# Reading a minibinder interface, one change at a time

The surface we are looking at belongs to a PIN domain-containing protein: a patch of beta strands, with neighbouring loops and helices, that mixes hydrophobic and acidic side chains. A helical minibinder of 74 residues covers it.

Here is the target: MKLDISYKPNYFLYAQLIIRHIENYVSKHPDAENAIFDLRDIYELFRQDKASSTTNLDGILNIADEYKVETLNGDKKLISKYAINVADNSLLIDFDPDALQAIKAGKKIIVPDATITE

And here is our starting binder: NNYFSDEELEEKIKEFFKEKGFSKKWPISQSLDEEQRKTIARIILRYLGLSPDDKRIKKRIEKILERLVEEEKQ

A model of the two together, with the target as the first chain:
């Protein structure tokens, strides 16, 4: 997909909440190169009851997947790889090592340009 | 009823991470704290088809995770 198919403004907000959650995780775990999150914790960021939620996490993560960091090797996606595993209720994320190093050096995360940015 | 031995449980944990396609350095992160171990143990229990609320086997998984991280630091 491209960002302009079925995403909604609230999906962009939810993607930013996931990115903030990742920033907090990386801050607390500076040697981490990946993360595994319980999906219940992710839906809690959205302040939604996971049991009754119909939120399209795939759509939200498609947006989050476009966030980048300026690095010494060019702009790099912060999320290099992710997987939603419904069976064990988990979200698996691998981070780009150059992006992680850049964040530690104080570089800001670049918000993707949606159809109508910011 | 049929509890895994610690060796069997450790192999299941390693299988979980391999199957999920994670980076080889996880769970070798030095910063895998207690909260993360509890969360991951819950996820592994679901993966194994066991109750995520089974405190005894969950604690065993948590201890195995802690040991694996410490061994990878070596």
């Amino acid at each position: 997909m491209k960002l302009d198919i079925s995403y909604k403004p609230n999906y962009f907000l939810y993607a930013q909440l996931i990115i903030r959650h990742i920033e907090n995780y990386v801050s607390k775990h500076p040697d981490a190169e990946n993360a595994i999150f319980d999906l219940r914790d992710i839906y809690e960021l959205f302040r939604q009851d996971k049991a009754s939620s119909t939120t399209n996490l795939d759509g939200i993560l498609n947006i989050a997947d476009e966030y980048k960091v300026e690095t010494l090797n060019g702009d790099k996606k912060l999320i290099s790889k992710y997987a939603i595993n419904v069976a064990d209720n988990s979200l698996l994320i691998d981070f780009d090592p150059d992006a992680l190093q850049a964040i530690k050096a104080g570089k800001k995360i670049i918000v993707p340009d949606a159809t109508i940015t910011e | 009823n049929n509890y895994f031995s610690d060796e069997e449980l450790e192999e299941k944990i390693k299988e979980f991470f391999k199957e999920k396609g994670f980076s080889k350095k996880w769970p070798i992160s030095q910063s895998l704290d207690e909260e993360q171990r509890k969360t991951i143990a819950r996820i592994i229990l679901r993966y194994l088809g066991l109750s995520p609320d089974d405190k005894r086997i969950k604690k065993r998984i948590e201890k195995i995770l802690e040991r694996l991280v410490e061994e990878e630091k070596q």

At the outset, binder F16, W26, I40 and I43 gather around target I36, while binder K20, K25, R42 and R46 pair with acidic target residues. Every structure and binding effect here comes from computation, not measurement. Each trial makes one change to the parent sequence, meaning the best design so far.

## Trial 1: T39->K

Binder T39, in helix 3, grazes target D38 and D41. We evaluate T39->K, which is predicted to hurt binding. Lysine beside two acids sounds attractive, but the variant has no reliable pose, so contacts cannot tell us why it loses. We keep threonine.

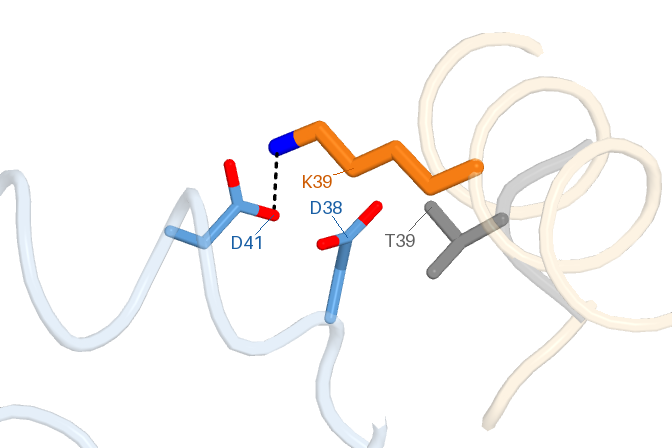
T39->K is shown with the old side chain gray, the new one orange, and target D38 and D41 blue. In every panel, a dashed line is a polar contact in that particular model; the discussion ignores those that don't recur across predictions.

## Trial 2: K20->R

Binder K20, in helix 1, forms a salt bridge with target D88 and rests against target L92. Here's what K20->R does: it raises predicted affinity, and we carry it forward. Arginine keeps the same partners. Its broader charged group may engage the aspartate better, though the contacts alone don't explain the gain.

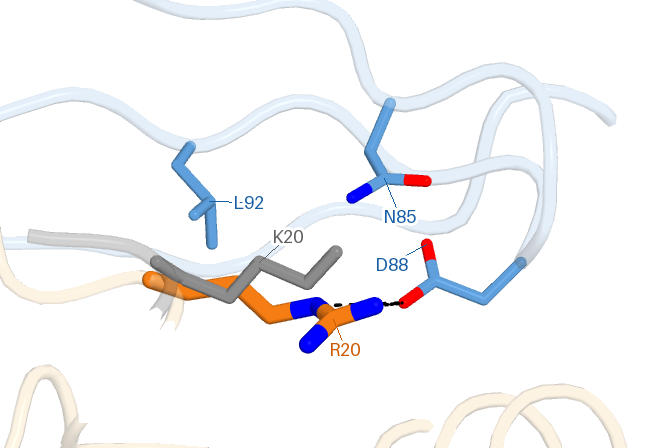
K20->R is shown with target N85, D88 and L92.

## Trial 3: D33->N

Binder D33 sits in a loop, against target H29. Bearing D33->N, the binder is expected to bind far less strongly, so aspartate stays. No dependable pose emerges. Since asparagine has nearly the same shape, we might infer that the negative charge matters.

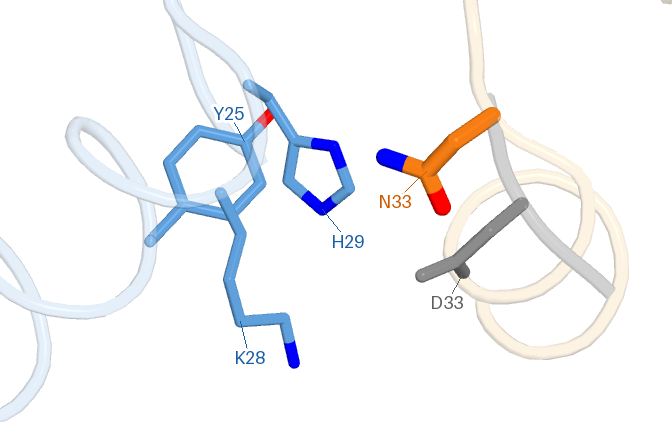
D33->N is shown with target Y25, K28 and H29.

## Trial 4: Q36->Y

Binder Q36, in helix 3, touches and hydrogen-bonds to target Y25 and H29. Computed for Q36->Y: essentially unaltered binding. Tyrosine lies against target Y25, H29 and I36 and bonds to the I36 backbone, while binder F22 leaves target K81, Y82 and A83. Gains and losses may cancel. We keep glutamine.

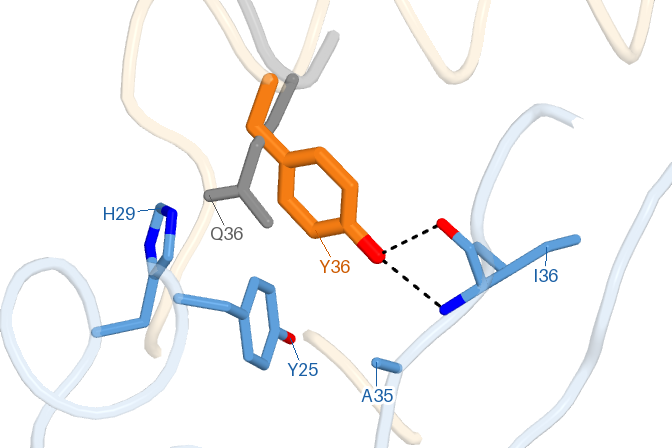
Q36->Y is shown with target Y25, H29, A35 and I36.

## Trial 5: P27->S

Binder P27, in a loop, just brushes target N34. If P27->S goes ahead, the parent sequence will be roughly matched in predicted binding. Serine finds no lasting partner, and binder K25 loses its salt bridge to target E33. Proline apparently contributes little in this pose, but with no gain, we leave it.

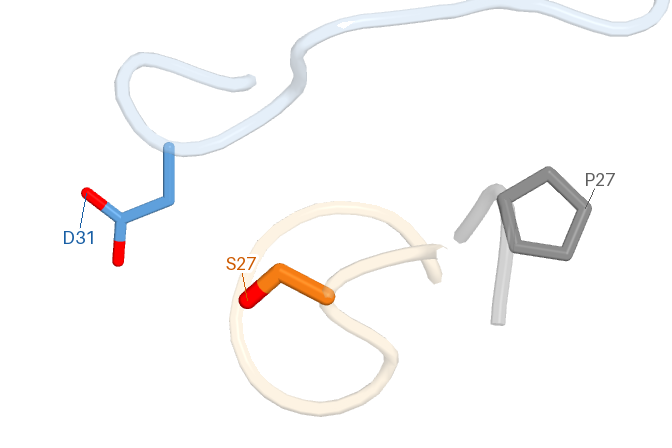
P27->S is shown near target D31, with the old binder laid onto the new pose.

## Trial 6: E35->A

Binder E35, in helix 3, forms a salt bridge with target K28. We evaluate E35->A, which is predicted neither to help nor to hurt appreciably. Alanine makes no steady contact, suggesting that the bridge is worth little, as often happens when water competes for charges. The parent sequence stands.

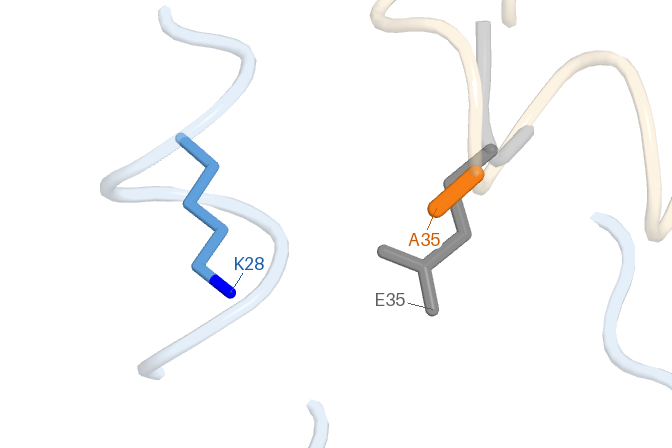
E35->A is shown with target K28.

## Trial 7: S31->L

Binder S31, in helix 2, lightly touches target H29 and D31. Bearing S31->L, the binder is predicted to bind far more strongly, and this becomes the parent sequence.

Leucine itself has no stable target contact, so look at its neighbours. Binder S29 gains hydrogen bonds to the backbone of target D31 and A32, and the backbone of binder K25 bonds to target N34. Some contacts go, including the hydrogen bond from binder Q36 to target Y25. Leucine favors helices more than serine does, so it may settle helix 2 into a better arrangement.

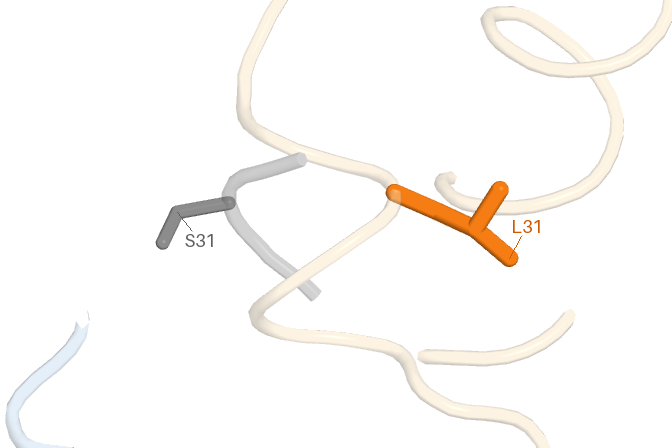
S31->L is shown with the old binder laid onto the new pose and no target residue near enough to draw.

## Trial 8: Q36->Y

Binder Q36 now simply leans on target Y25. Computed for Q36->Y in this setting: much weaker binding, with no trustworthy pose. Perhaps the rearranged interface has no room for the ring. Glutamine stays, and we see that a change tolerated in one background can be costly in another.

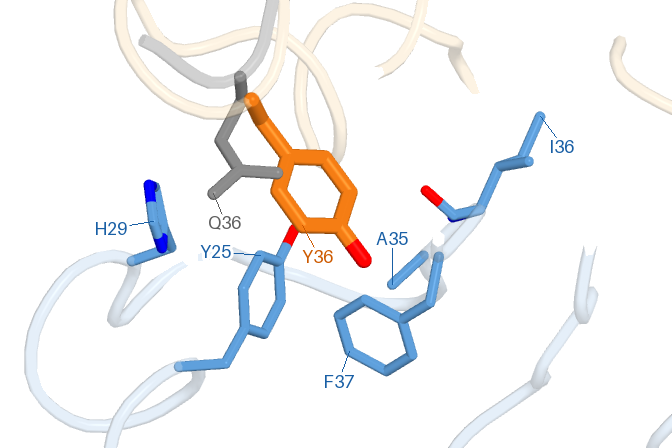
Q36->Y is shown with target Y25, H29, A35, I36 and F37, the variant laid onto the earlier design's pose.

## Trial 9: W26->S

Binder W26, in the loop before helix 2, now only skims target N34. If W26->S goes ahead, the parent sequence will be the better predicted binder by far, so we keep it. Serine hydrogen-bonds to target N34, but binder F22 moves from target K81, Y82 and A83 to N34 and I36. The bulky tryptophan may hold this loop in shape.

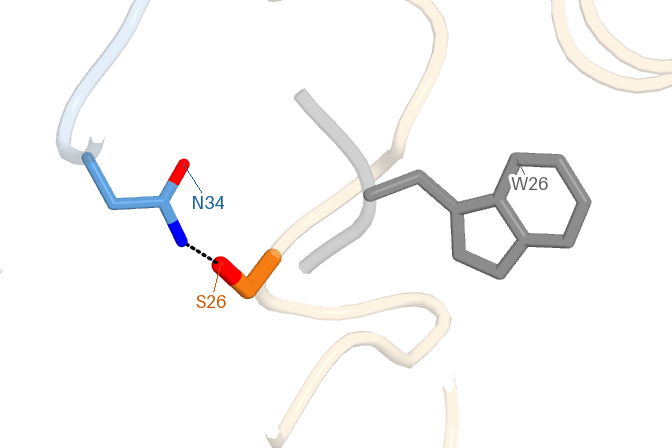
W26->S is shown near target N34, with the old binder laid onto the new pose.

## Trial 10: F16->M

Binder F16, in helix 1, presses against target I36. We evaluate F16->M, which is predicted to hurt binding badly and is dropped. Methionine holds no steady contact, and binder F22 again loses target K81, Y82 and A83. A flexible chain seems a poor substitute for the broad, rigid ring.

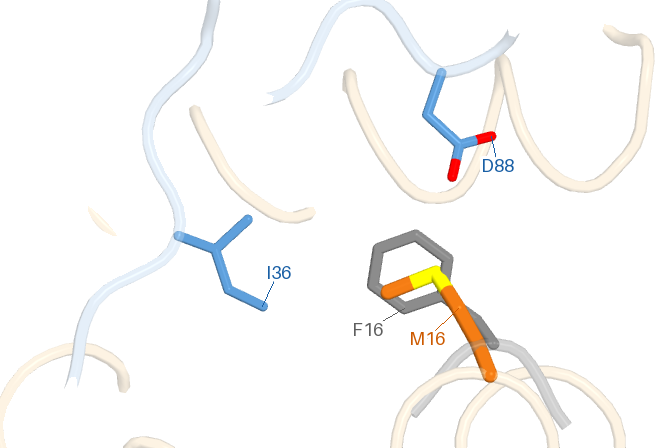
F16->M is shown with target I36 and D88.

## Trial 11: Q30->M

Binder Q30, in helix 2, nestles against target Y25, A35 and I36 and hydrogen-bonds to the I36 backbone. Here's what Q30->M does: it sharply lowers modelled affinity. Methionine retains only the packing against I36, and binder F22 trades target K81, Y82 and A83 for I36. Glutamine's amide probably anchors the binder to the strand in a way methionine cannot, and it stays.

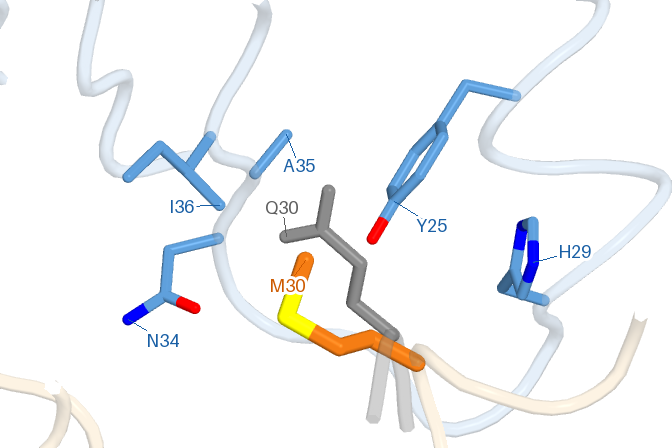
Q30->M is shown with target Y25, H29, N34, A35 and I36.

## Trial 12: P27->S

Binder P27 now rests on target I36. Bearing P27->S, this binder is expected to bind far less strongly. Serine makes no lasting contact, and binder F22 leaves target K81, Y82 and A83, although other contacts form. Proline, dispensable earlier, now seems to supply useful packing and loop stiffness. We retain it.

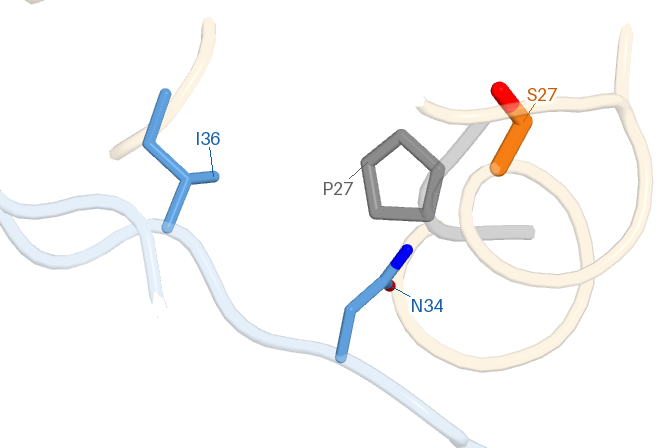
P27->S is shown with target N34 and I36.

## Trial 13: F16->L

We return to binder F16 and its contact with target I36. Computed for F16->L: much weaker binding. Leucine finds no steady partner, and the pose shifts. Binder W26 reaches target N34 and I36, and binder K25 pairs with target D94, but binder F22 loses target K81, Y82 and A83. As with methionine, hydrophobicity alone seems insufficient, so phenylalanine remains.

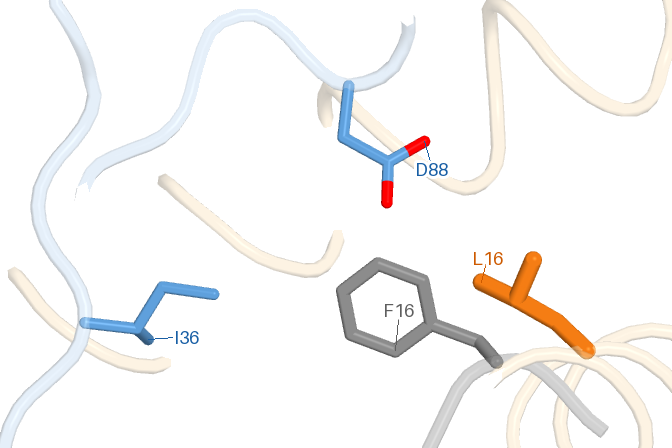
F16->L is shown with target I36 and D88.

## Trial 14: P27->K

Consider binder P27 again, lying against target I36. If P27->K goes ahead, the parent sequence will remain the better predicted binder, so we keep it. Lysine forms a salt bridge with target E33, while binder K25 loses its own bridge there and its bond to target N34. Binder S29 also lets go of the target D31 backbone. The new charge appears to displace an existing interaction.

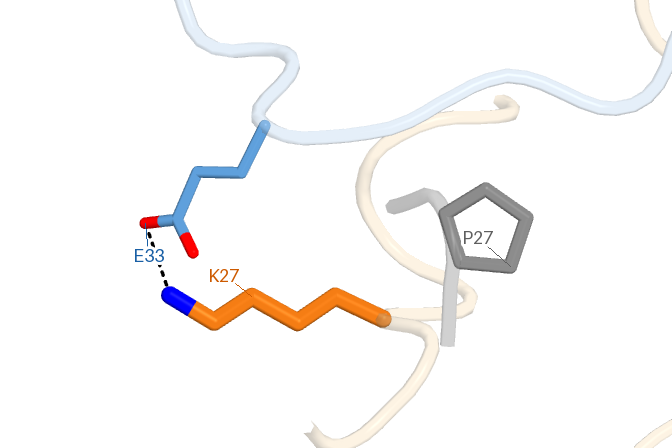
P27->K is shown near target E33, with the old binder laid onto the new pose.

## Trial 15: R20->Y

Binder R20, in helix 1, pairs with target D88. Bearing in mind that salt bridge, we compare R20->Y with the parent sequence, which stays far ahead in predicted binding. Tyrosine settles on target I36 and L92, the pose shifts, and binder F16 loses target I36. Lysine and arginine both reach the aspartate, so a positive charge here probably helps keep the binder aligned.

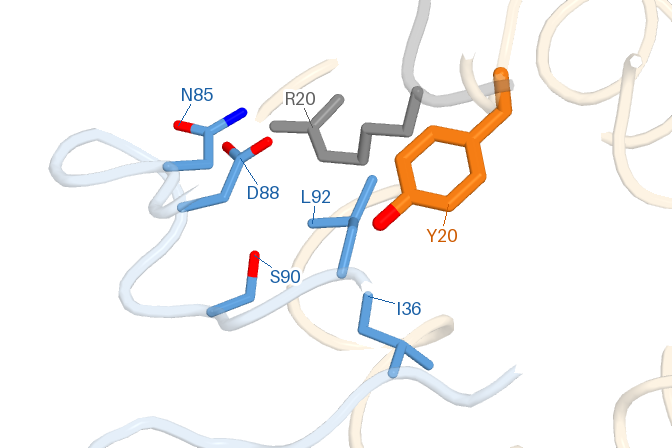
R20->Y is shown with target I36, N85, D88, S90 and L92.

## Trial 16: S29->V

Binder S29, in helix 2, touches target A32 and hydrogen-bonds to the backbone of target D31 and A32. We evaluate S29->V, which is predicted to hurt binding. Valine contacts target H29, D31 and A32 but has no hydroxyl, and binder K25 loses its bridge to target E33. Extra packing apparently cannot repay the lost polar bonds, and serine stays.

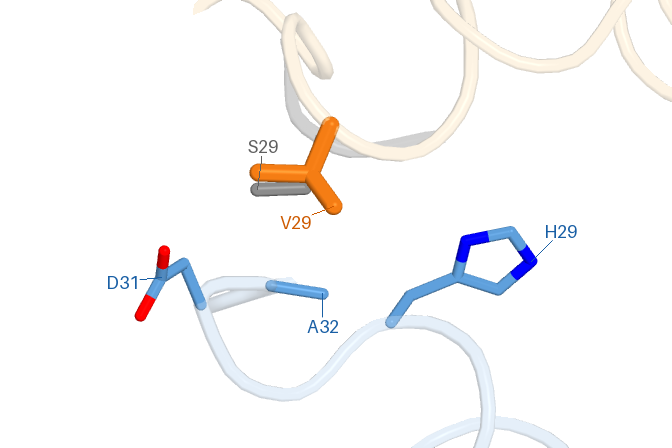
S29->V is shown with target H29, D31 and A32.

## K20->R/S31->L, and what this target wants

The best design carries K20->R/S31->L. It is predicted to bind far better than the start, with a confidently modelled interface.

Here is its sequence: NNYFSDEELEEKIKEFFKERGFSKKWPISQLLDEEQRKTIARIILRYLGLSPDDKRIKKRIEKILERLVEEEKQ

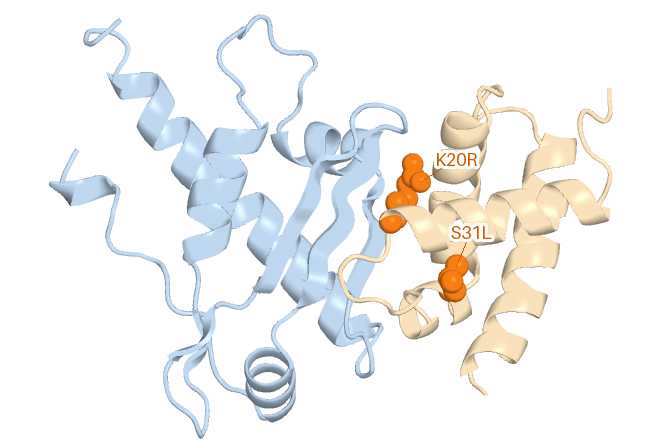
The whole complex shows the target in pale blue, the binder in pale orange, and the K20->R/S31->L side chains as orange spheres.

The predictions favor hydrophobic cover for target I36, supplied by binder F16, F17 and P27, with the aromatic ring preferred at position 16. Binder F22 lies across target K81, Y82, A83, L92 and D94. Many large predicted losses disturb that contact, although one neutral change does too, so it cannot be the whole explanation.

Around this centre, they favor polar side chains that reach the target backbone, namely binder S29 and Q30, and an aspartate at binder position 33 beside target H29. Positive charges meet the target's acids: binder R20 pairs with target D88, and binder K25 with target E33. Binder R42 and R46 meet target D38, though they, like K25 and F22, are never varied here.

They also favor leucine at binder position 31 and tryptophan at 26, probably for shaping the binder itself. So avoid stripping out a large residue just because it hardly meets the target, trading backbone hydrogen bonds or the bridge to target D88 for hydrophobic bulk, or adding a charge that competes for an occupied partner. And when the interface rearranges, check a neutral change again before you trust it.